# Mutating a minibinder against a Tardiphaga invasion associated locus B protein

The target is an invasion associated locus B family protein from Tardiphaga sp., possibly just one domain of it. Every structure and binding outcome here is predicted by computation, with nothing measured.

Target sequence: MKRLMVAGLLACAASAAHAQLEPKMIGNWMVSSETAPSGSGRIFTAVTSGRTMALSVRCIAKRLNLTLFPVTSGTTPRAAGDQFRVRFRVDALPDLDTNARALDTQVIQIDPDKRIVKAIRDAREIVVRLTAPMGVTEMLAYDAAGAQKALVDVIRECPLD

Starting minibinder: MITITIFVFVRSKNGDQKAMKPLSAETLPDGKIRVRFADDDGTVYEREVELNENEESPVTVRFYELPDGSEVHIMIFK

Predicted structure:
């Protein structure tokens, strides 16, 4: 008795994070949204690049997150725990001061401040003055065109007031 | 692992920068992310990207040299 074997094609579903692989451009911002790791919410991300570092504004689990990270390999390395003074100059508005810390050699987390995010939302130009522990200052410039539209989802999920 | 966002850019030796198309991303058993991406000619590249050791870091940035001497940077948001 010979069994006729029917060859079935087993197509393994490719692990596909399709929407996550092609972020949308809104003005000078790269914008994306993801499902939170807990599965019950979304993470909203908006990033604008300067010449050496990018500025990221995110809403993660209802918490604002502000970071700087390099966009070229030639940036100054940092050490985890390094503390910085940060001054935001947004268009012609008065300066807004905050603090930041290096999370690792690449990522600087800026203390989130709703006033700063509100200014970024309305910005055309942003200048960040980053002052390292030994007083060395770095100036980071951003063309923030499109910020209002780019940050809509971040602000809806993380209200500023 | 859930959804991640991946940006892939290339910087030529003269400083010009443009996006490359990410094709796939796969989490490997050792925790690295295997990223496939393509240039405008359709040439496919593959890199295994180590994530930041600090789990609090929301983004990993890695730089790789292509055969023509240009620099690819891969950003992974988690």
């Amino acid at each position: 008795m010979k069994r006729l074997m029917v060859a079935g094609l087993l197509a393994c579903a490719a692990s596909a994070a399709h929407a996550q692989l092609e972020p949308k451009m809104i003005g000078n911002w790269m914008v994306s949204s993801e499902t939170a790791p807990s599965g019950s919410g979304r993470i909203f991300t908006a990033v604008t690049s300067g010449r050496t570092m990018a500025l990221s504004v995110r809403c993660i689990a209802k918490r604002l997150n502000l970071t700087l990270f390099p966009v070229t390999s030639g940036t100054t390395p940092r050490a985890a725990g390094d503390q910085f003074r940060v001054r935001f100059r947004v268009d012609a508005l008065p300066d807004l001061d905050t603090n930041a810390r290096a999370l690792d050699t690449q990522v600087i987390q800026i203390d989130p401040d709703k006033r700063i995010v509100k200014a970024i939302r309305d910005a055309r130009e942003i200048v960040v003055r980053l002052t390292a522990p030994m007083g060395v200052t770095e100036m980071l410039a951003y063309d923030a065109a499109g910020a209002q539209k780019a940050l809509v989802d971040v602000i809806r999920e993380c209200p500023l007031d | 692992m859930i959804t991640i966002t991946i940006f892939v850019f290339v910087r030529s030796k003269n400083g010009d920068q443009k996006a490359m198309k990410p094709l796939s991303a796969e989490t490997l058993p050792d925790g690295k992310i295997r990223v496939r991406f393509a240039d405008d000619d359709g040439t496919v590249y593959e890199r295994e990207v180590e994530l930041n050791e600090n789990e609090e870091s929301p983004v990993t940035v890695r730089f790789y040299e292509l055969p023509d001497g240009s620099e690819v940077h891969i950003m992974i948001f988690k």

The 78-residue binder lays its strands against the target's. Its Phe7 and Phe9 rest on target Met30, while its Val59, Val61, Met75 and Phe77 gather around target Phe69. A binder loop hydrogen-bonds to target Leu103 and Asp104.

Each variant is built on the best design so far, the parent, and compared with it.

## I6S

How would binding shift with I6S? Probably not at all, so the parent stays. The binder's first-strand Ile6 packs against target Leu21 and pairs its backbone with Gln20. Serine gives up the packing but hydrogen-bonds to Gln20, apparently an even trade.

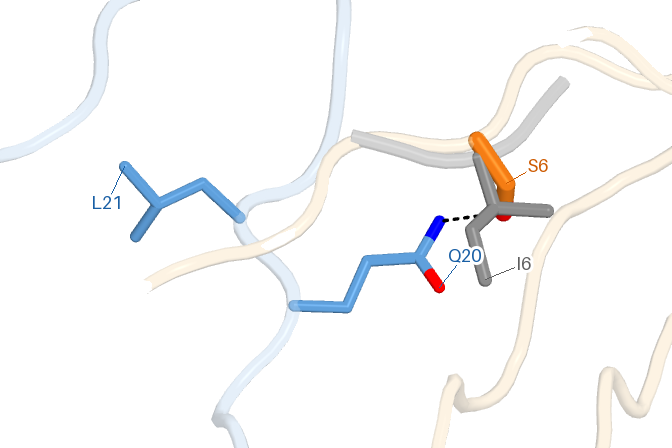
I6S beside target Gln20 and Leu21, with the old side chain gray, the new one orange and target residues blue. In every panel, a dashed line is a polar contact in that particular model; some don't hold up in repeat predictions, and the text doesn't count them.

## E71S

True or false: E71S costs some binding. False; predicted binding holds, and the parent is unchanged. Glu71, on the binder's last strand, touches and hydrogen-bonds to target Ser73. Serine makes no lasting contact, suggesting that this bond is dispensable.

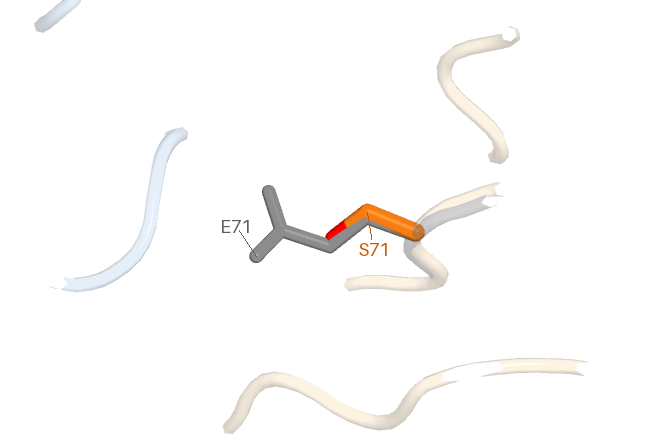
E71S with the old binder overlaid on the new pose and no target residue near enough to draw.

## T60I

Does the binder attach better after T60I? No, about as before in the prediction, so it is not kept. The binder's strand residue Thr60 only grazes target Gln106, and isoleucine finds no stable partner. The pose shifts, with contacts gained and lost elsewhere.

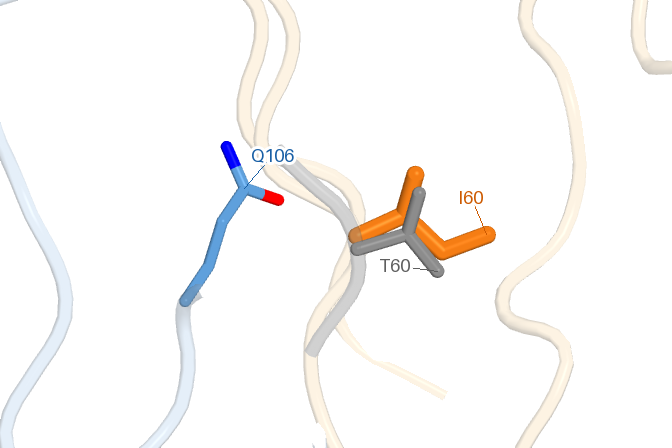
T60I near target Gln106.

## H73F

Is H73F predicted to strengthen or weaken binding? Neither, and the parent stands. The binder's last-strand His73 packs against target Val71 and hydrogen-bonds to its backbone. Phenylalanine keeps only the packing. Binder Arg11 now bonds to that backbone, perhaps compensating.

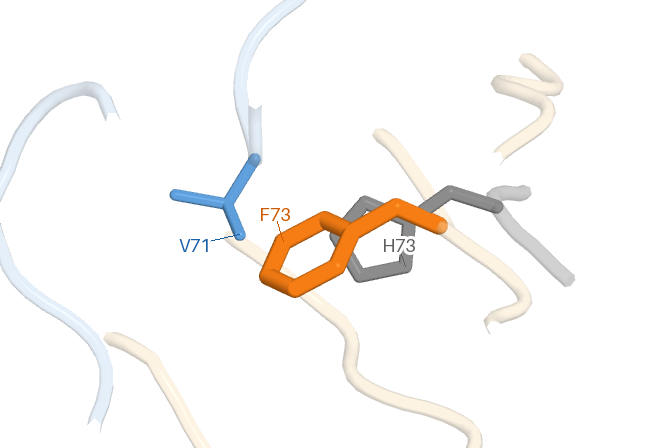
H73F beside target Val71.

## I4T and H73P

What would I4T with H73P do to binding? It would probably strengthen, and this variant becomes the parent. In the binder's first strand, Ile4 only brushes the target. Thr4 packs against target His18 and Gln20 and bonds to Glu34 through both backbone and hydroxyl. Pro73 loses histidine's bond and scarcely reaches target Val71. The Glu34 bonds are a plausible cause, but neither mutation is tested alone.

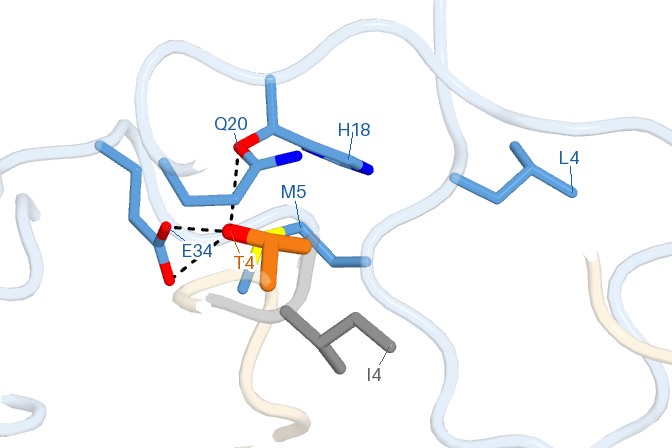
I4T with target His18, Gln20 and Glu34.

## Q17N

True or false: Q17N sacrifices some binding. True, a loss is predicted, and the mutation is dropped. Gln17, on the binder's second strand, hydrogen-bonds to target Ser49, and so does the shorter asparagine. The pose shifts, but the contacts do not explain the loss.

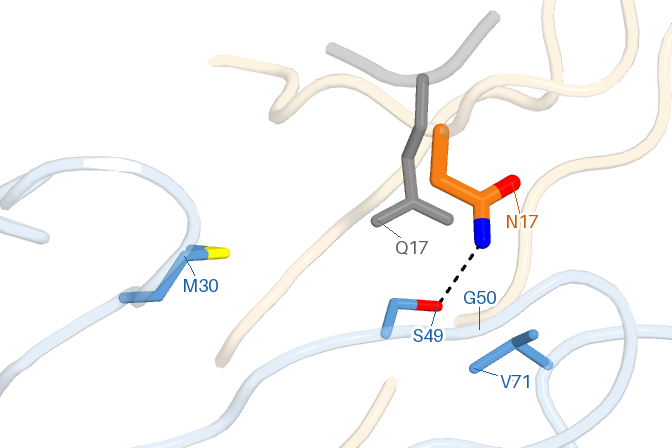
Q17N near target Ser49 and Gly50.

## A19L

Does A19L make the binder attach better? Yes, in the model, and it is carried forward. Ala19, on the binder's second strand, hardly reaches target Met25. Leucine packs against target Pro23, Lys24, Met25 and Met30, probably filling a largely hydrophobic patch that alanine leaves open.

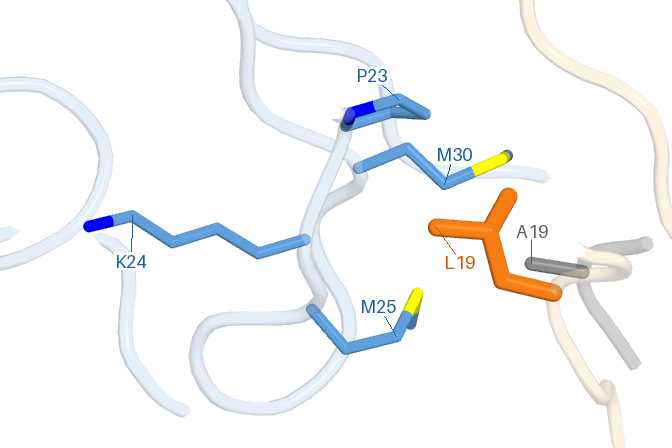
A19L among target Pro23, Lys24, Met25 and Met30.

## V61A and K78I

Should V61A with K78I strengthen or weaken binding? It is predicted to weaken it greatly, so both are discarded. The binder's strand residue Val61 packs on target Phe69, whereas alanine keeps only the backbone bond to Gln106. At the binder's tail, Ile78 loses lysine's backbone bond to target Arg58. Either loss could be responsible.

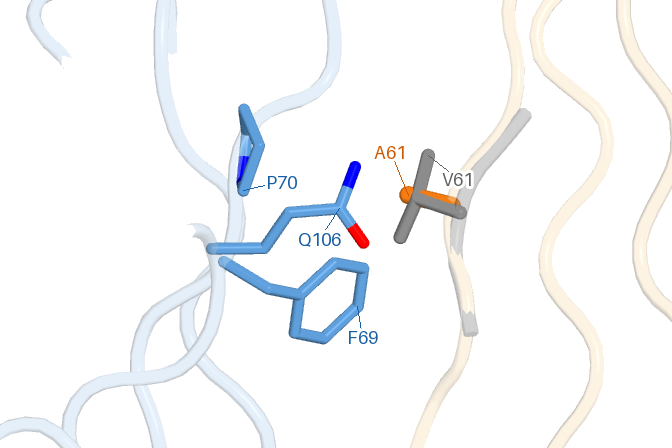
V61A with target Phe69, Pro70 and Gln106.

## R11M and R62P

How would binding respond to R11M with R62P? It would likely fall sharply, and the parent stays. The binder's first-strand Arg11 hydrogen-bonds to target Ser49 and the Gly50 backbone; methionine instead leans on Val71. Binder Pro62 loses arginine's faint touch on target Gln106 and, lacking an amide hydrogen, may also disturb its own strand.

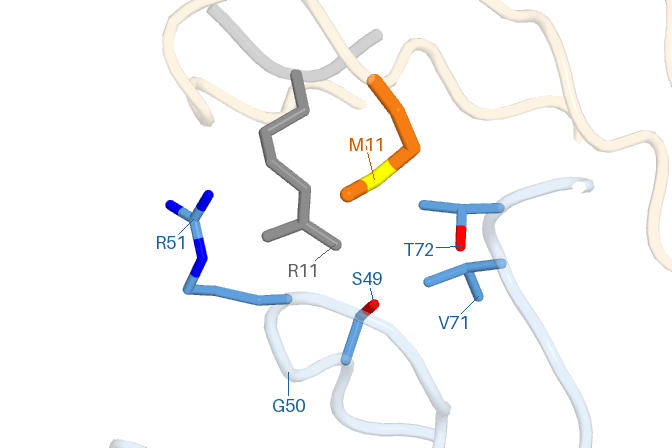
R11M near target Ser49, Gly50 and Val71.

## R11Q and T60V

True or false: R11Q with T60V costs binding. True, the model shows a loss, and neither is kept. Binder Gln11 retains the bond to target Gly50 but misses Ser49. Binder Val60, like threonine, just skims target Gln106. Since T60I was neutral in an earlier parent, suspicion falls on position 11.

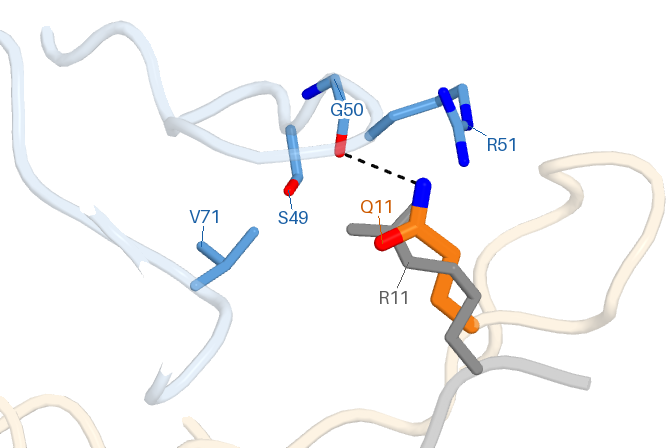
R11Q near target Ser49 and Gly50.

## Q17A and E55D

Does the binder hold on better with Q17A and E55D? Yes, by prediction, making this the new parent. Binder Ala17 gives up glutamine's bond to the target Ser49 backbone and lightly touches Met25. Binder loop position 55 has no steady contact before or after. Elsewhere, binder Pro73 settles on target Val71 and binder Met75 on target Met30. That packing may help, though the credit cannot be divided between the mutations.

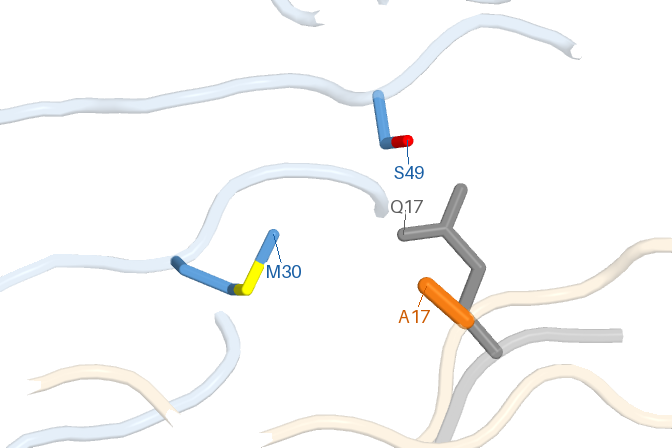
Q17A near target Met30 and Ser49.

## I6P and P58R

Is I6P with P58R expected to strengthen or weaken binding? To weaken it severely, so the parent remains. Proline at binder position 6 stays marginal at the interface, but neighboring Thr5 loses its backbone bond to target Glu34 and Phe7 loses some packing, hinting at a distorted strand. Binder loop position 58 trades proline's packing on target Val107 for contacts with target Arg58 and Ile60. Both changes could contribute.

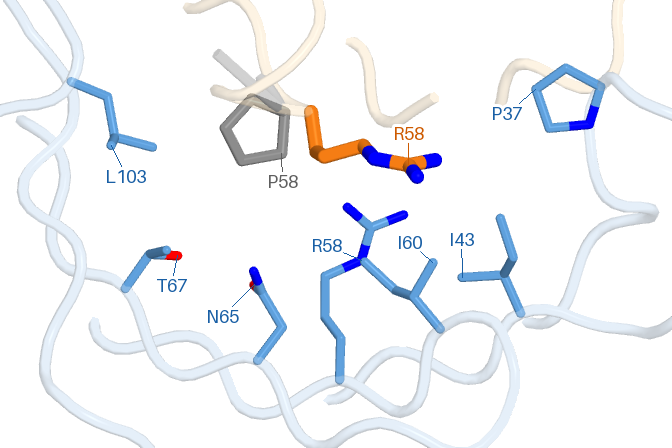
P58R near target Arg58, Ile60 and Leu103.

## T5L and R11N

Where would T5L with R11N take binding? Probably far down, and both are dropped. Binder Thr5 bonds to target Glu34 through backbone and hydroxyl; leucine replaces this with packing on Ser32, Glu34 and Thr45. Binder Asn11 reaches target Ser49 but not Gly50. Hydrogen bonds lost at either end of this strand may explain the result.

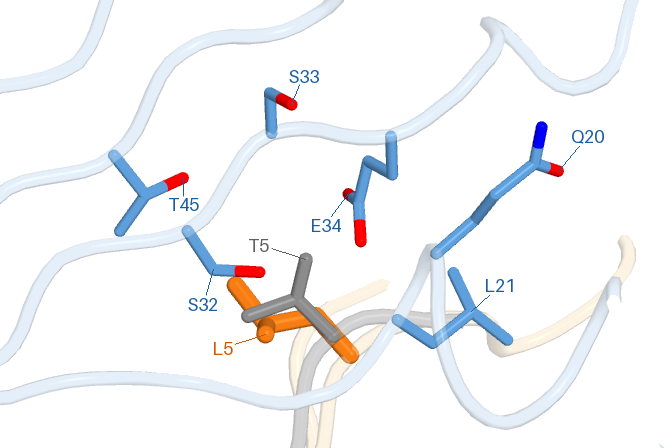
T5L with target Ser32, Glu34 and Thr45.

## R11L and V59M

True or false: R11L with V59M gives up binding. True, a great deal in the prediction, and the parent stands. Binder Leu11 swaps arginine's hydrogen bonds for packing on target Val71, as methionine did. Binder Met59 keeps valine's contacts with target Phe69 and Val107 and adds Thr67. The lost bonds are a likely cause, though the bulkier Met59 is not cleared.

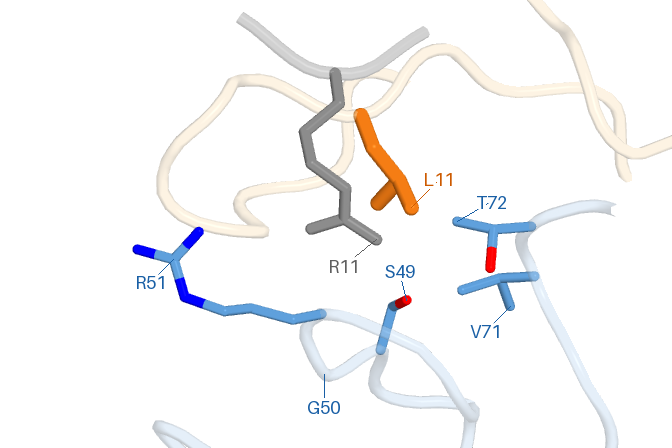
R11L near target Ser49, Gly50 and Val71.

## F63H and K78F

Is attachment better after F63H and K78F? No, it is modelled as much poorer, so neither is kept. The binder's strand residue Phe63 lies along the target loop from Pro70 to Ser73. Histidine packs on only Val71 and Thr72, bonding to their backbones. Binder Phe78 gains a backbone bond to target Arg58, and the pose shifts. The new bonds may be a poor substitute for broad packing, but the mutations are not separated.

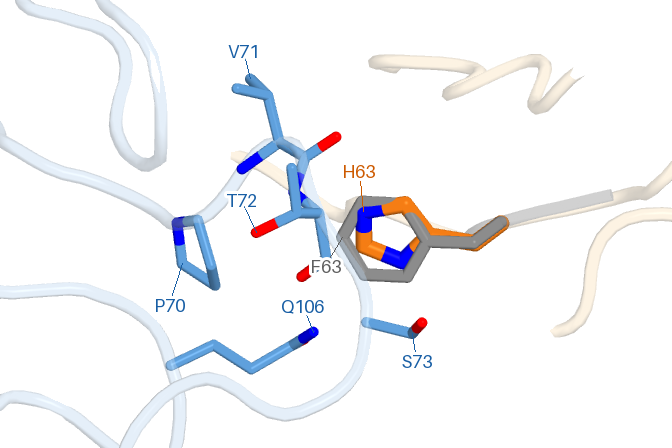
F63H along target Pro70, Val71, Thr72 and Ser73.

## P58S

Is P58S predicted to strengthen or weaken binding? To weaken it, leaving the parent in place. Binder Pro58 packs on target Val107, while serine merely brushes target Arg58, Asn65 and Thr67. Arginine here also lost Val107, so proline's packing, and perhaps its stiffening of the loop, seems useful.

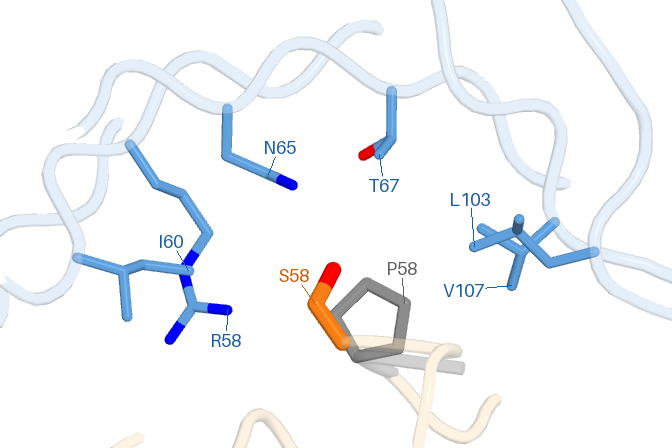
P58S near target Arg58, Asn65, Thr67 and Val107.

## F77Y

How would binding change with F77Y? It would likely drop steeply, and the mutation is rejected. The binder's last-strand Phe77 nestles among target Thr45, Val47, Arg58 and Phe69. Tyrosine hydrogen-bonds to Ser56 and Thr67 but keeps only the Arg58 packing. The pose shifts, and binder Arg11 loses target Ser49 and Gly50. Accommodating the hydroxyl seems to pull the ring from its seat.

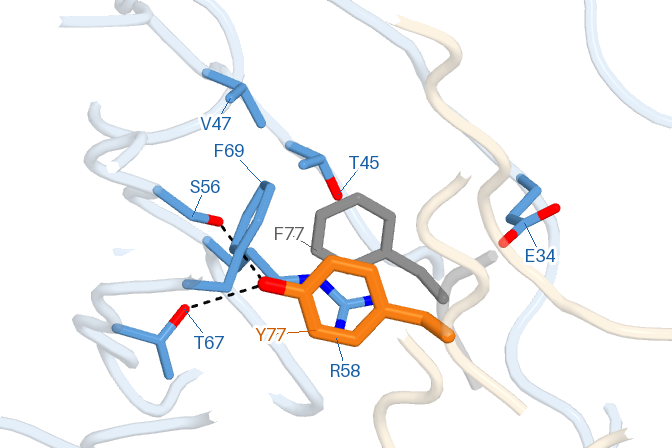
F77Y among target Thr45, Val47, Ser56, Arg58, Thr67 and Phe69.

## What this target wants from a binder

The best design carries I4T, Q17A, A19L, E55D and H73P. It is predicted to bind far better than the start, with a confidently modelled interface.

Final sequence: MITTTIFVFVRSKNGDAKLMKPLSAETLPDGKIRVRFADDDGTVYEREVELNENDESPVTVRFYELPDGSEVPIMIFK

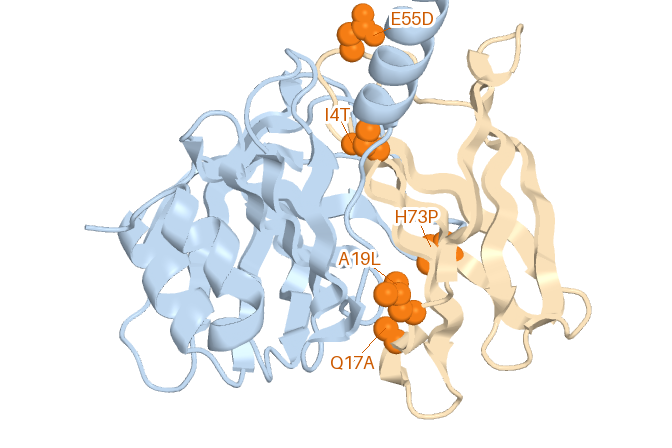
The final complex, with the target pale blue, the binder pale orange and the changed side chains as orange spheres.

The predictions favor a hydrophobic center: binder Phe7, Phe9 and Leu19 around target Met30, binder Val59, Val61, Met75 and Phe77 around target Phe69, and binder Phe63 along the adjoining loop. Single mutations directly support leucine at 19, proline at 58 and phenylalanine at 77.

At the edges, they favor polar partners: binder Thr4 and Thr5 for target Glu34, and binder Arg11 for target Ser49 and Gly50. Every variant replacing Arg11 fares worse, although each carries a second mutation. Binder positions 60, 71 and 73 look more forgiving.

The predictions argue against a hydroxyl on the ring at 77, asparagine at 17 and, less certainly, a smaller side chain at 61 or proline at 6 or 62. Above all, they discourage trading well-seated packing in the center for extra hydrogen bonds.